Antibody changes against a ThiS family protein

The target is a ThiS family protein from unclassified Deltaproteobacteria: MAEVNIQGIFGNRFLREKFILNLKEGVSIKEVFSKIDSHLKIKFFKKNLKGLSGGIVILVNGQPVRSPSESDISIKDDDQISILRVIAGG

The starting antibody Fv, with heavy (HC) and light (LC) chains each numbered sequentially: VH: EVQLQQSGPELVKPGASVKMSCKASGYTFTDILIHWNKQSHGKSLEWIGYIYLGGGITGYNHKFKGKATLTVDKSSSTAYMDVRTLTSEDSAVYYCGRDDFFHFDYWGQGTTLTVSS VL: DVLMTQTPLSLPVSLGDQASISCRSSQTDDPFIEVATPEWYLQKPGQSPKLLIYKASDRFSGVPDRFSGSGSGTDFTLKISRVEAEDLGVYYCFQDRSGQGTFGGGTKLEIK

Predicted complex (target, then binder):
């Protein structure tokens, strides 16, 4: 099962969440963002697919995804997705 | 070093409101959260909510929404909690705590609130 | 709402004993399986709580290595390998899940 880790301030909420997606087949990162918004009952990740700003870093298996709206990455079972807002100069 | 200094004890009558403070001092980044927790005598801790010190974004335990209001004064690095419509069940020690987005690492000394007729 | 069930409520031990404290989070209804990453706190008499463990198993700075956290899913354990007199107090687990923080009911560690 794919693991999602989210940490930072996104829209009007502070998020520090870890949860599991049960993926039978690979899905797009856009679909993952839609599932995240649905799970958290927010309207943030799907809206911001085209342009990440404010220090948001997306990692898939530790590798950065610079342009998630233009990425053809397929998220598979056992993938690790991290969505982090970089806060301070560390 | 980081310190959280809370306002002094309060003795108030039922039906009143109280506003307590939590001042962060030392080298603190403006990008921290202040959490508030309640501990009634002899009972467990209850989480009330948080406020982002840098921008005023809040999150509340649904149990305390409408009962507690969190605000911030960025210029003084001070978080405030206003508790309204007080009853004897609001008598507790209230703690603030710092969260640097990684862990909840420092707590204030607590503010004792006594609601008594 | 997430519930955190902590057991036992009271744990009498002798100095040098191993102590084990359990914390169980309730299962959510949503289509995702949330992974609990609890924190553990010690509140000594007359003091505010202090962080021991975060992310289920990471020791906070200055916490002795006799404290360890473990577990996964909904079941988590704090262990003290050799209890010392300074370990007296009430232990709490805490979890923030979906923007709602929840403390366990506490476990009072007592020296016999």
């Amino acid at each position: 099962m794919a693991e999602v880790n989210i940490q930072g301030i996104f829209g009007n909420r502070f998020l520090r969440e870890k949860f599991i997606l049960n993926l039978k087949e690979g899905v797009s990162i856009k679909e993952v963002f839609s599932k995240i918004d649905s799970h958290l009952k927010i309207k943030f990740f799907k809206k911001n697919l085209k342009g990440l700003s404010g220090g948001i870093v997306i990692l898939v298996n530790g590798q950065p995804v610079r342009s998630p709206s233009e990425s053809d990455i397929s998220i598979k079972d056992d993938d690790q997705i991290s969505i982090l807002r970089v806060i301070a100069g560390g | 070093e980081v310190q959280l200094q809370q306002s002094g004890p309060e003795l108030v009558k039922p039906g009143a409101s109280v506003k307590m403070s939590c001042k962060a001092s030392g080298y603190t980044f403006t990008d921290i959260l202040i959490h508030w927790n309640k501990q009634s005598h002899g009972k467990s801790l209850e989480w009330i909510g948080y406020i982002y010190l840098g921008g005023g974004i809040t999150g509340y335990n649904h149990k305390f929404k409408g009962k507690a209001t969190l605000t911030v004064d960025k210029s003084s690095s001070t978080a405030y909690m206003d508790v309204r419509t007080l009853t004897s069940e609001d008598s507790a020690v209230y703690y603030c705590g710092r969260d640097d987005f990684f862990h909840f690492d420092y707590w204030g000394q607590g503010t004792t609130l006594t609601v008594s007729s | 709402d997430v519930l955190m069930t902590q057991t036992p409520l009271s744990l009498p031990v002798s100095l040098g004993d191993q102590a084990s404290i359990s914390c169980r989070s309730s299962q959510t209804d949503d289509p995702f399986i949330e992974v609990a990453t609890p924190e553990w706190y010690l509140q000594k008499p007359g003091q505010s709580p202090k962080l021991l463990i975060y992310k289920a198993s990471d020791r906070f700075s200055g916490v002795p290595d006799r404290f360890s956290g473990s577990g996964s899913g909904t079941d988590f354990t704090l262990k003290i390998s050799r209890v010392e007199a300074e370990d007296l107090g009430v232990y709490y687990c805490f979890q923030d899940r979906s923007g709602q923080g929840t403390f366990g009911g506490g476990t009072k560690l007592e020296i016999k």

Everything said here about structure and binding is predicted by computation, not measured.

What does LC D96→F do to the starting design?

Result: Predicted affinity rises. The starting design has no reliable binding position, whereas the mutant settles with its new CDR-L3 ring against target F14, probably a better match than a charged aspartate. It becomes the template, the best design so far, on which further changes are made.

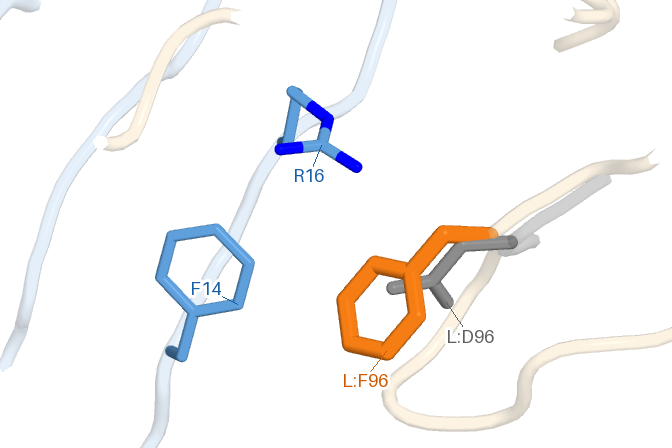
LC D96→F near target F14 and R16, with the old side chain gray, the new one orange and target residues blue. In every panel, a dashed line is a polar contact in that particular model; the text counts only contacts that most of the models share.

How does HC F102→S with LC F32→D/S98→A fare?

Result: The modelled interface improves, making this the template. In CDR-L1, a ring that only grazed the target gives way to LC D32, which forms a salt bridge with target K35 and a backbone hydrogen bond with N22. LC A98 keeps its backbone bond to target E17 and adds packing on L40, while HC S102 gives up packing on target Q7. No single change can be credited.

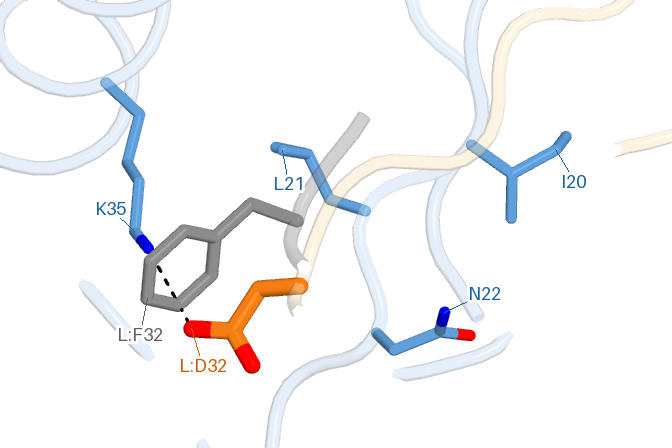
LC F32→D beside target I20, L21, N22 and K35.

What follows from HC I57→R?

Result: The predicted effect is negative, so the template stays. This CDR-H2 position trades packing on target N12 for a hydrogen bond to the G11 backbone. A positive charge may sit poorly so near target R13.

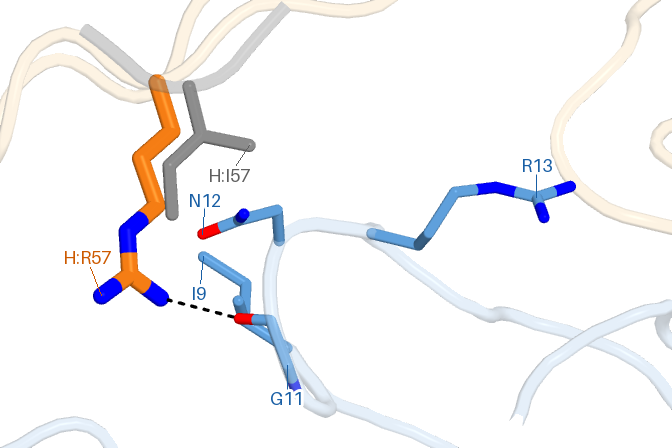
HC I57→R with target I9, G11, N12 and R13.

What about HC D99→E with LC T37→R/E39→M?

Result: Predicted affinity falls, and the mutant is dropped. HC E99 keeps the salt bridge to target R16, but LC M39 loses its own, and LC R37 brings like charge close to target K18. The binder shifts, losing salt bridges to target K35 and K41. Poorer charge matching is a plausible cause.

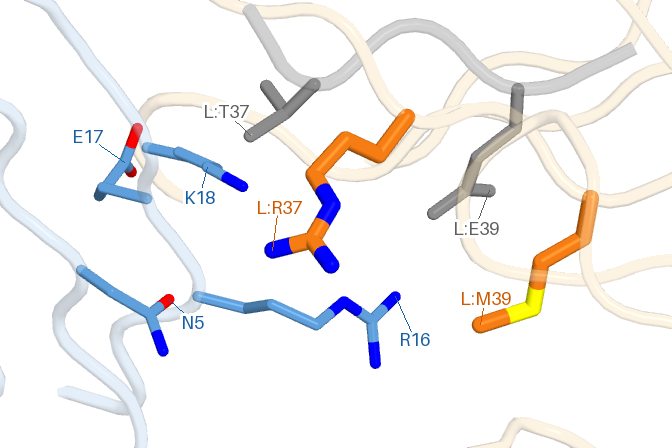
LC T37→R/E39→M among target N5, R16, E17 and K18.

What happens with HC D99→A alone?

Result: This is expected to be a much weaker binder, and it is discarded. The CDR-H3 aspartate packed on target F14 and paired with R16. With alanine, no dependable binding position emerges, suggesting that these contacts anchor the complex.

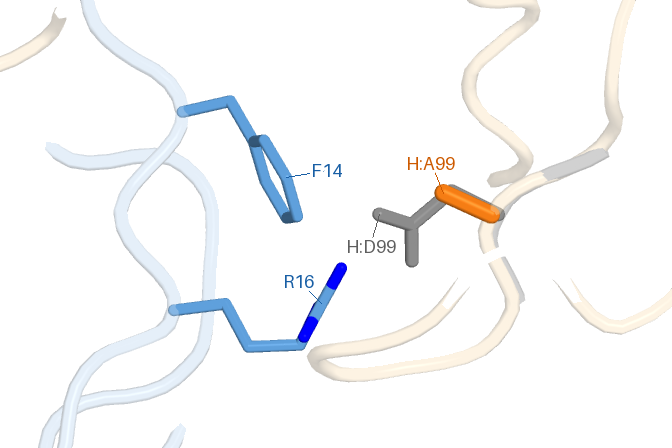
HC D99→A overlaid on the template's pose, with target F14 and R16.

How does HC L33→W compare?

Result: The modelled interface deteriorates, leaving the template in place. Like leucine, the CDR-H1 tryptophan packs on target F14. It also reaches target I9, but HC Y52 loses its packing there, so the bulky ring may be crowding a neighbor.

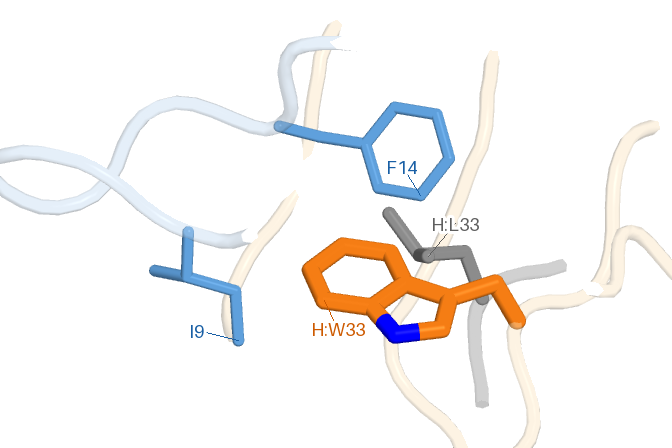
HC L33→W next to target I9 and F14.

What is the effect of LC T37→N?

Result: Predicted affinity rises, and the change is kept. Threonine packed on target E17 and K18; asparagine retains the K18 contact and hydrogen-bonds to the R16 backbone. LC A36 and LC K55 also gain contacts with target K18. A neutral amide seems to suit this strand, offering a hydrogen bond without adding positive charge.

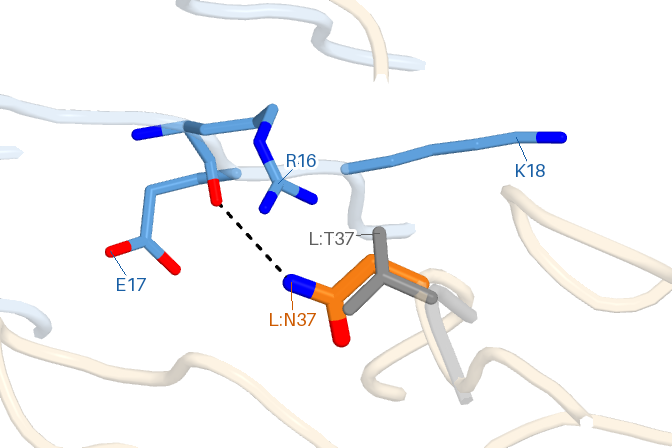
LC T37→N along target R16, E17 and K18.

Where does HC F29→P/L33→D/D99→L lead?

Result: The predicted effect is strongly negative, and the template stands. The replaced residues contacted target I87, F14 and R16, and without them the binder has no reliable placement. Losing HC D99 could be enough, given the alanine mutant, though an acid beside target F14 or a proline in CDR-H1 may contribute.

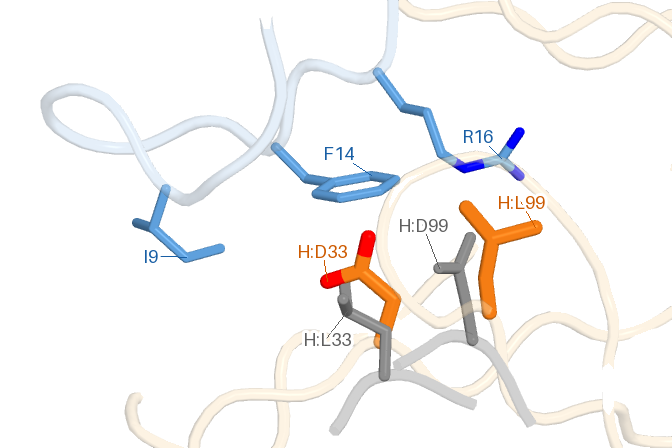
HC L33→D/D99→L overlaid on the template's pose, with target I9, F14 and R16.

What does HC F29→L do?

Result: Predicted affinity holds about level, and the change is not adopted. Leucine loses the ring's packing on target I87, and LC I33 loses contact with target L21. Neither contact appears essential.

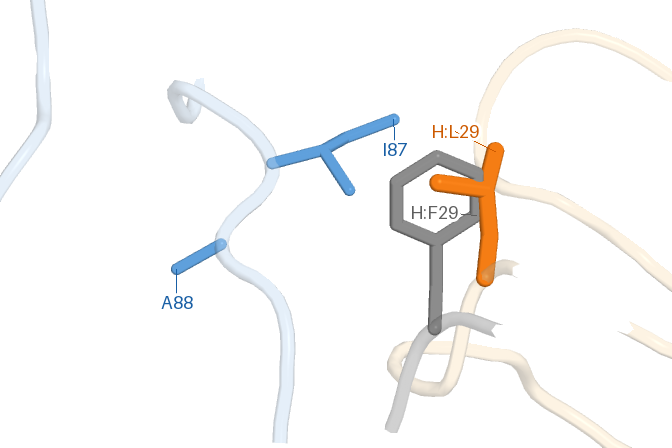
HC F29→L near target I87 and A88.

How does LC T28→S fare?

Result: The predicted effect is neutral, so threonine stays. Packing on target H39 becomes a hydrogen bond to it, apparently an even trade for these small hydroxyl-bearing side chains.

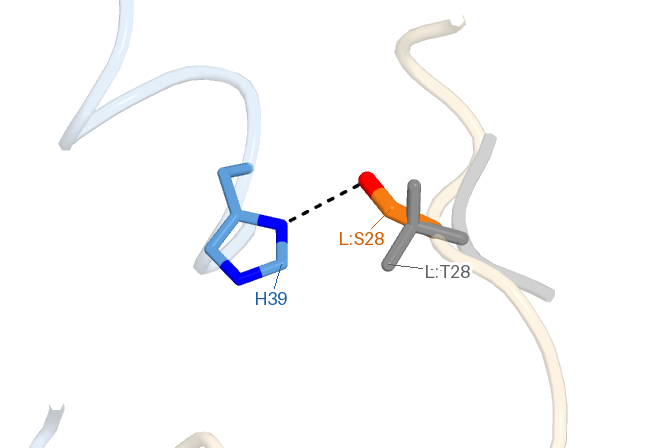
LC T28→S beside target H39.

What about HC F104→V?

Result: The modelled interface is about as good, and the template remains. Either side chain only brushes target R16. HC F101 loses packing on target R85 and HC S102 its hydrogen bond to target Q7, at no evident cost.

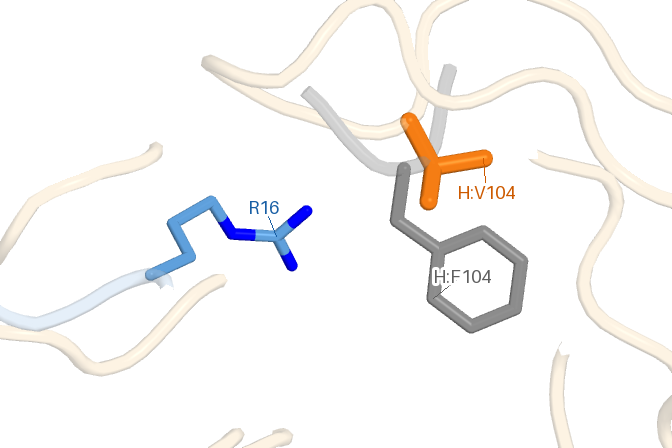
HC F104→V near target R16.

What follows from LC E34→D?

Result: Predicted affinity barely moves, and glutamate is retained. The shorter acid preserves both the backbone pairing with target I20 and the hydrogen bond to N22, which probably explains the tie.

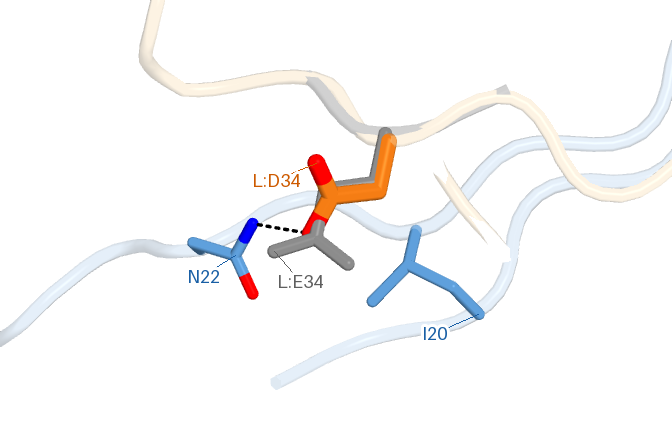
LC E34→D with target I20 and N22.

How does HC I57→V/D100→N/S102→Y compare?

Result: This is expected to be an equally strong binder, or nearly so, and is not carried forward. HC V57 packs on target N12 and R13, while HC Y102 packs on target Q7 where serine hydrogen-bonded. HC position 100 makes no lasting contact either way. Small gains and losses could be cancelling.

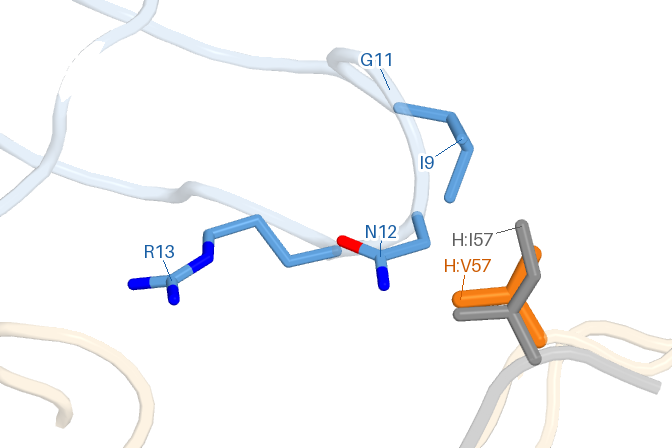
HC I57→V with target I9, G11, N12 and R13.

What happens with HC L33→V and LC E34→Y/F60→Y?

Result: The modelled interface improves, giving a new template. HC V33 still packs on target F14. LC Y34 keeps the backbone pairing with target I20 and exchanges a hydrogen bond to N22 for packing on M1, while LC position 60 remains without steady contact. HC D99 gains packing on target R16, and HC F101 a backbone bond to target Q7. A closer fit may explain the gain, but no change is isolated.

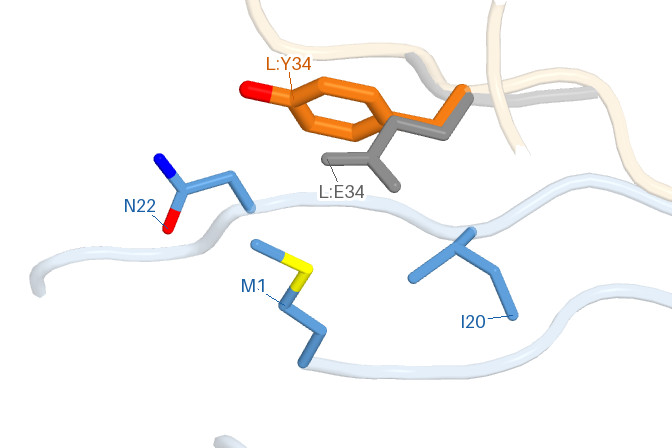
LC E34→Y among target M1, I20 and N22.

What is the effect of HC Y50→E?

Result: Predicted affinity falls sharply, so tyrosine stays. The CDR-H2 tyrosine both packed on target F14 and hydrogen-bonded to its backbone. Glutamate still touches F14 but loses that bond, and hydrogen bonds to target Q7 and N5 also disappear. A charged side chain is probably a poor substitute at this aromatic patch.

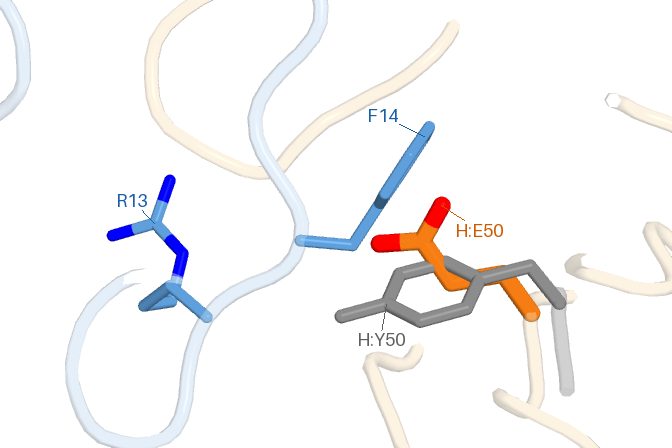
HC Y50→E beside target R13 and F14.

What does LC V35→H do?

Result: The predicted effect is negative, and the change is dropped. Valine lay lightly against target K18, F19 and H39, whereas histidine packs on H39 and hydrogen-bonds to it. These added contacts do not explain the decline.

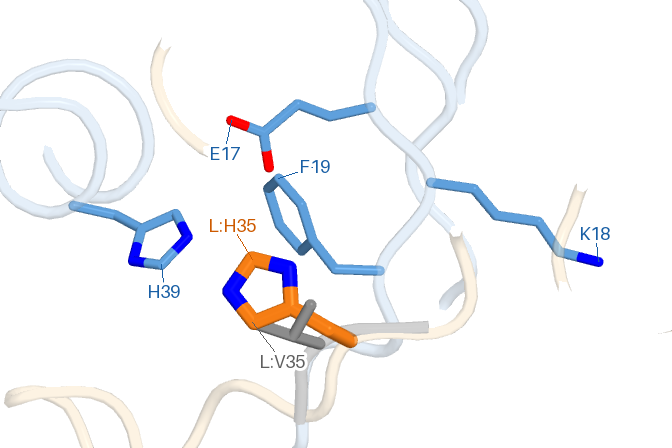
LC V35→H with target E17, K18, F19 and H39.

How does LC Y34→T/Y60→F/F96→L fare?

Result: The mutant is expected to be a weaker binder and is set aside. LC T34 keeps the backbone pairing with target I20 but loses M1. LC L96 still packs on target F14 and R16, and LC F60 has no steady contact. Giving up aromatic surface may be the cost, though the changes cannot be separated.

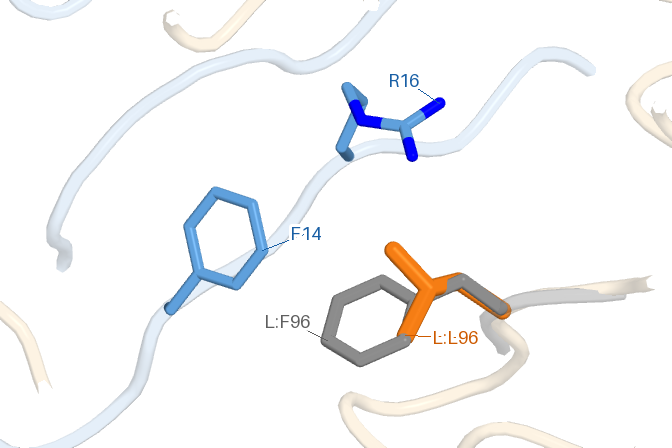
LC F96→L against target F14 and R16.

The best design overall is expected to be a much stronger binder than the start, and its interface is modelled with confidence. It carries HC L33→V/F102→S and LC F32→D/E34→Y/T37→N/F60→Y/D96→F/S98→A.

Its sequence is: VH: EVQLQQSGPELVKPGASVKMSCKASGYTFTDIVIHWNKQSHGKSLEWIGYIYLGGGITGYNHKFKGKATLTVDKSSSTAYMDVRTLTSEDSAVYYCGRDDFSHFDYWGQGTTLTVSS VL: DVLMTQTPLSLPVSLGDQASISCRSSQTDDPDIYVANPEWYLQKPGQSPKLLIYKASDRYSGVPDRFSGSGSGTDFTLKISRVEAEDLGVYYCFQFRAGQGTFGGGTKLEIK

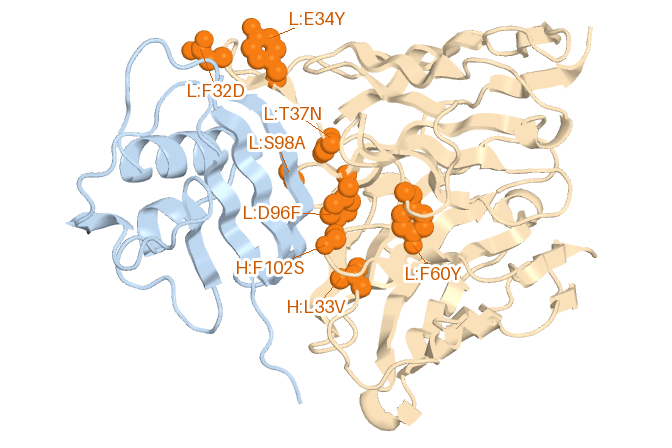
The whole final complex, with the target pale blue, the binder pale orange and side chains that differ from the start as orange spheres.

The predictions favor surrounding target F14 with rings, at LC F96, HC Y50 and HC F101, plus a modest aliphatic residue at HC 33. Next door, target R16 calls for acidic partners, HC D99 and LC E39. Single substitutions point to HC D99 and HC Y50 as the most sensitive of the positions tested.

Along the target's strand, the models favor CDR-L1 backbone pairing with K18, I20 and N22, with a neutral amide at LC 37. Aspartates at LC 29 and LC 30 meet target K41 and K35, and LC I33 supplies hydrophobic packing on target F19 and L21. The conservative swaps at HC 29, HC 104 and LC 28 matter little.

The predictions disfavor removing the acid at HC 99, placing an acid at HC 50 or LC 96, and using tryptophan at HC 33 or histidine at LC 35. They also argue against arginine at HC 57, and probably at LC 37, where the target already carries positive charge.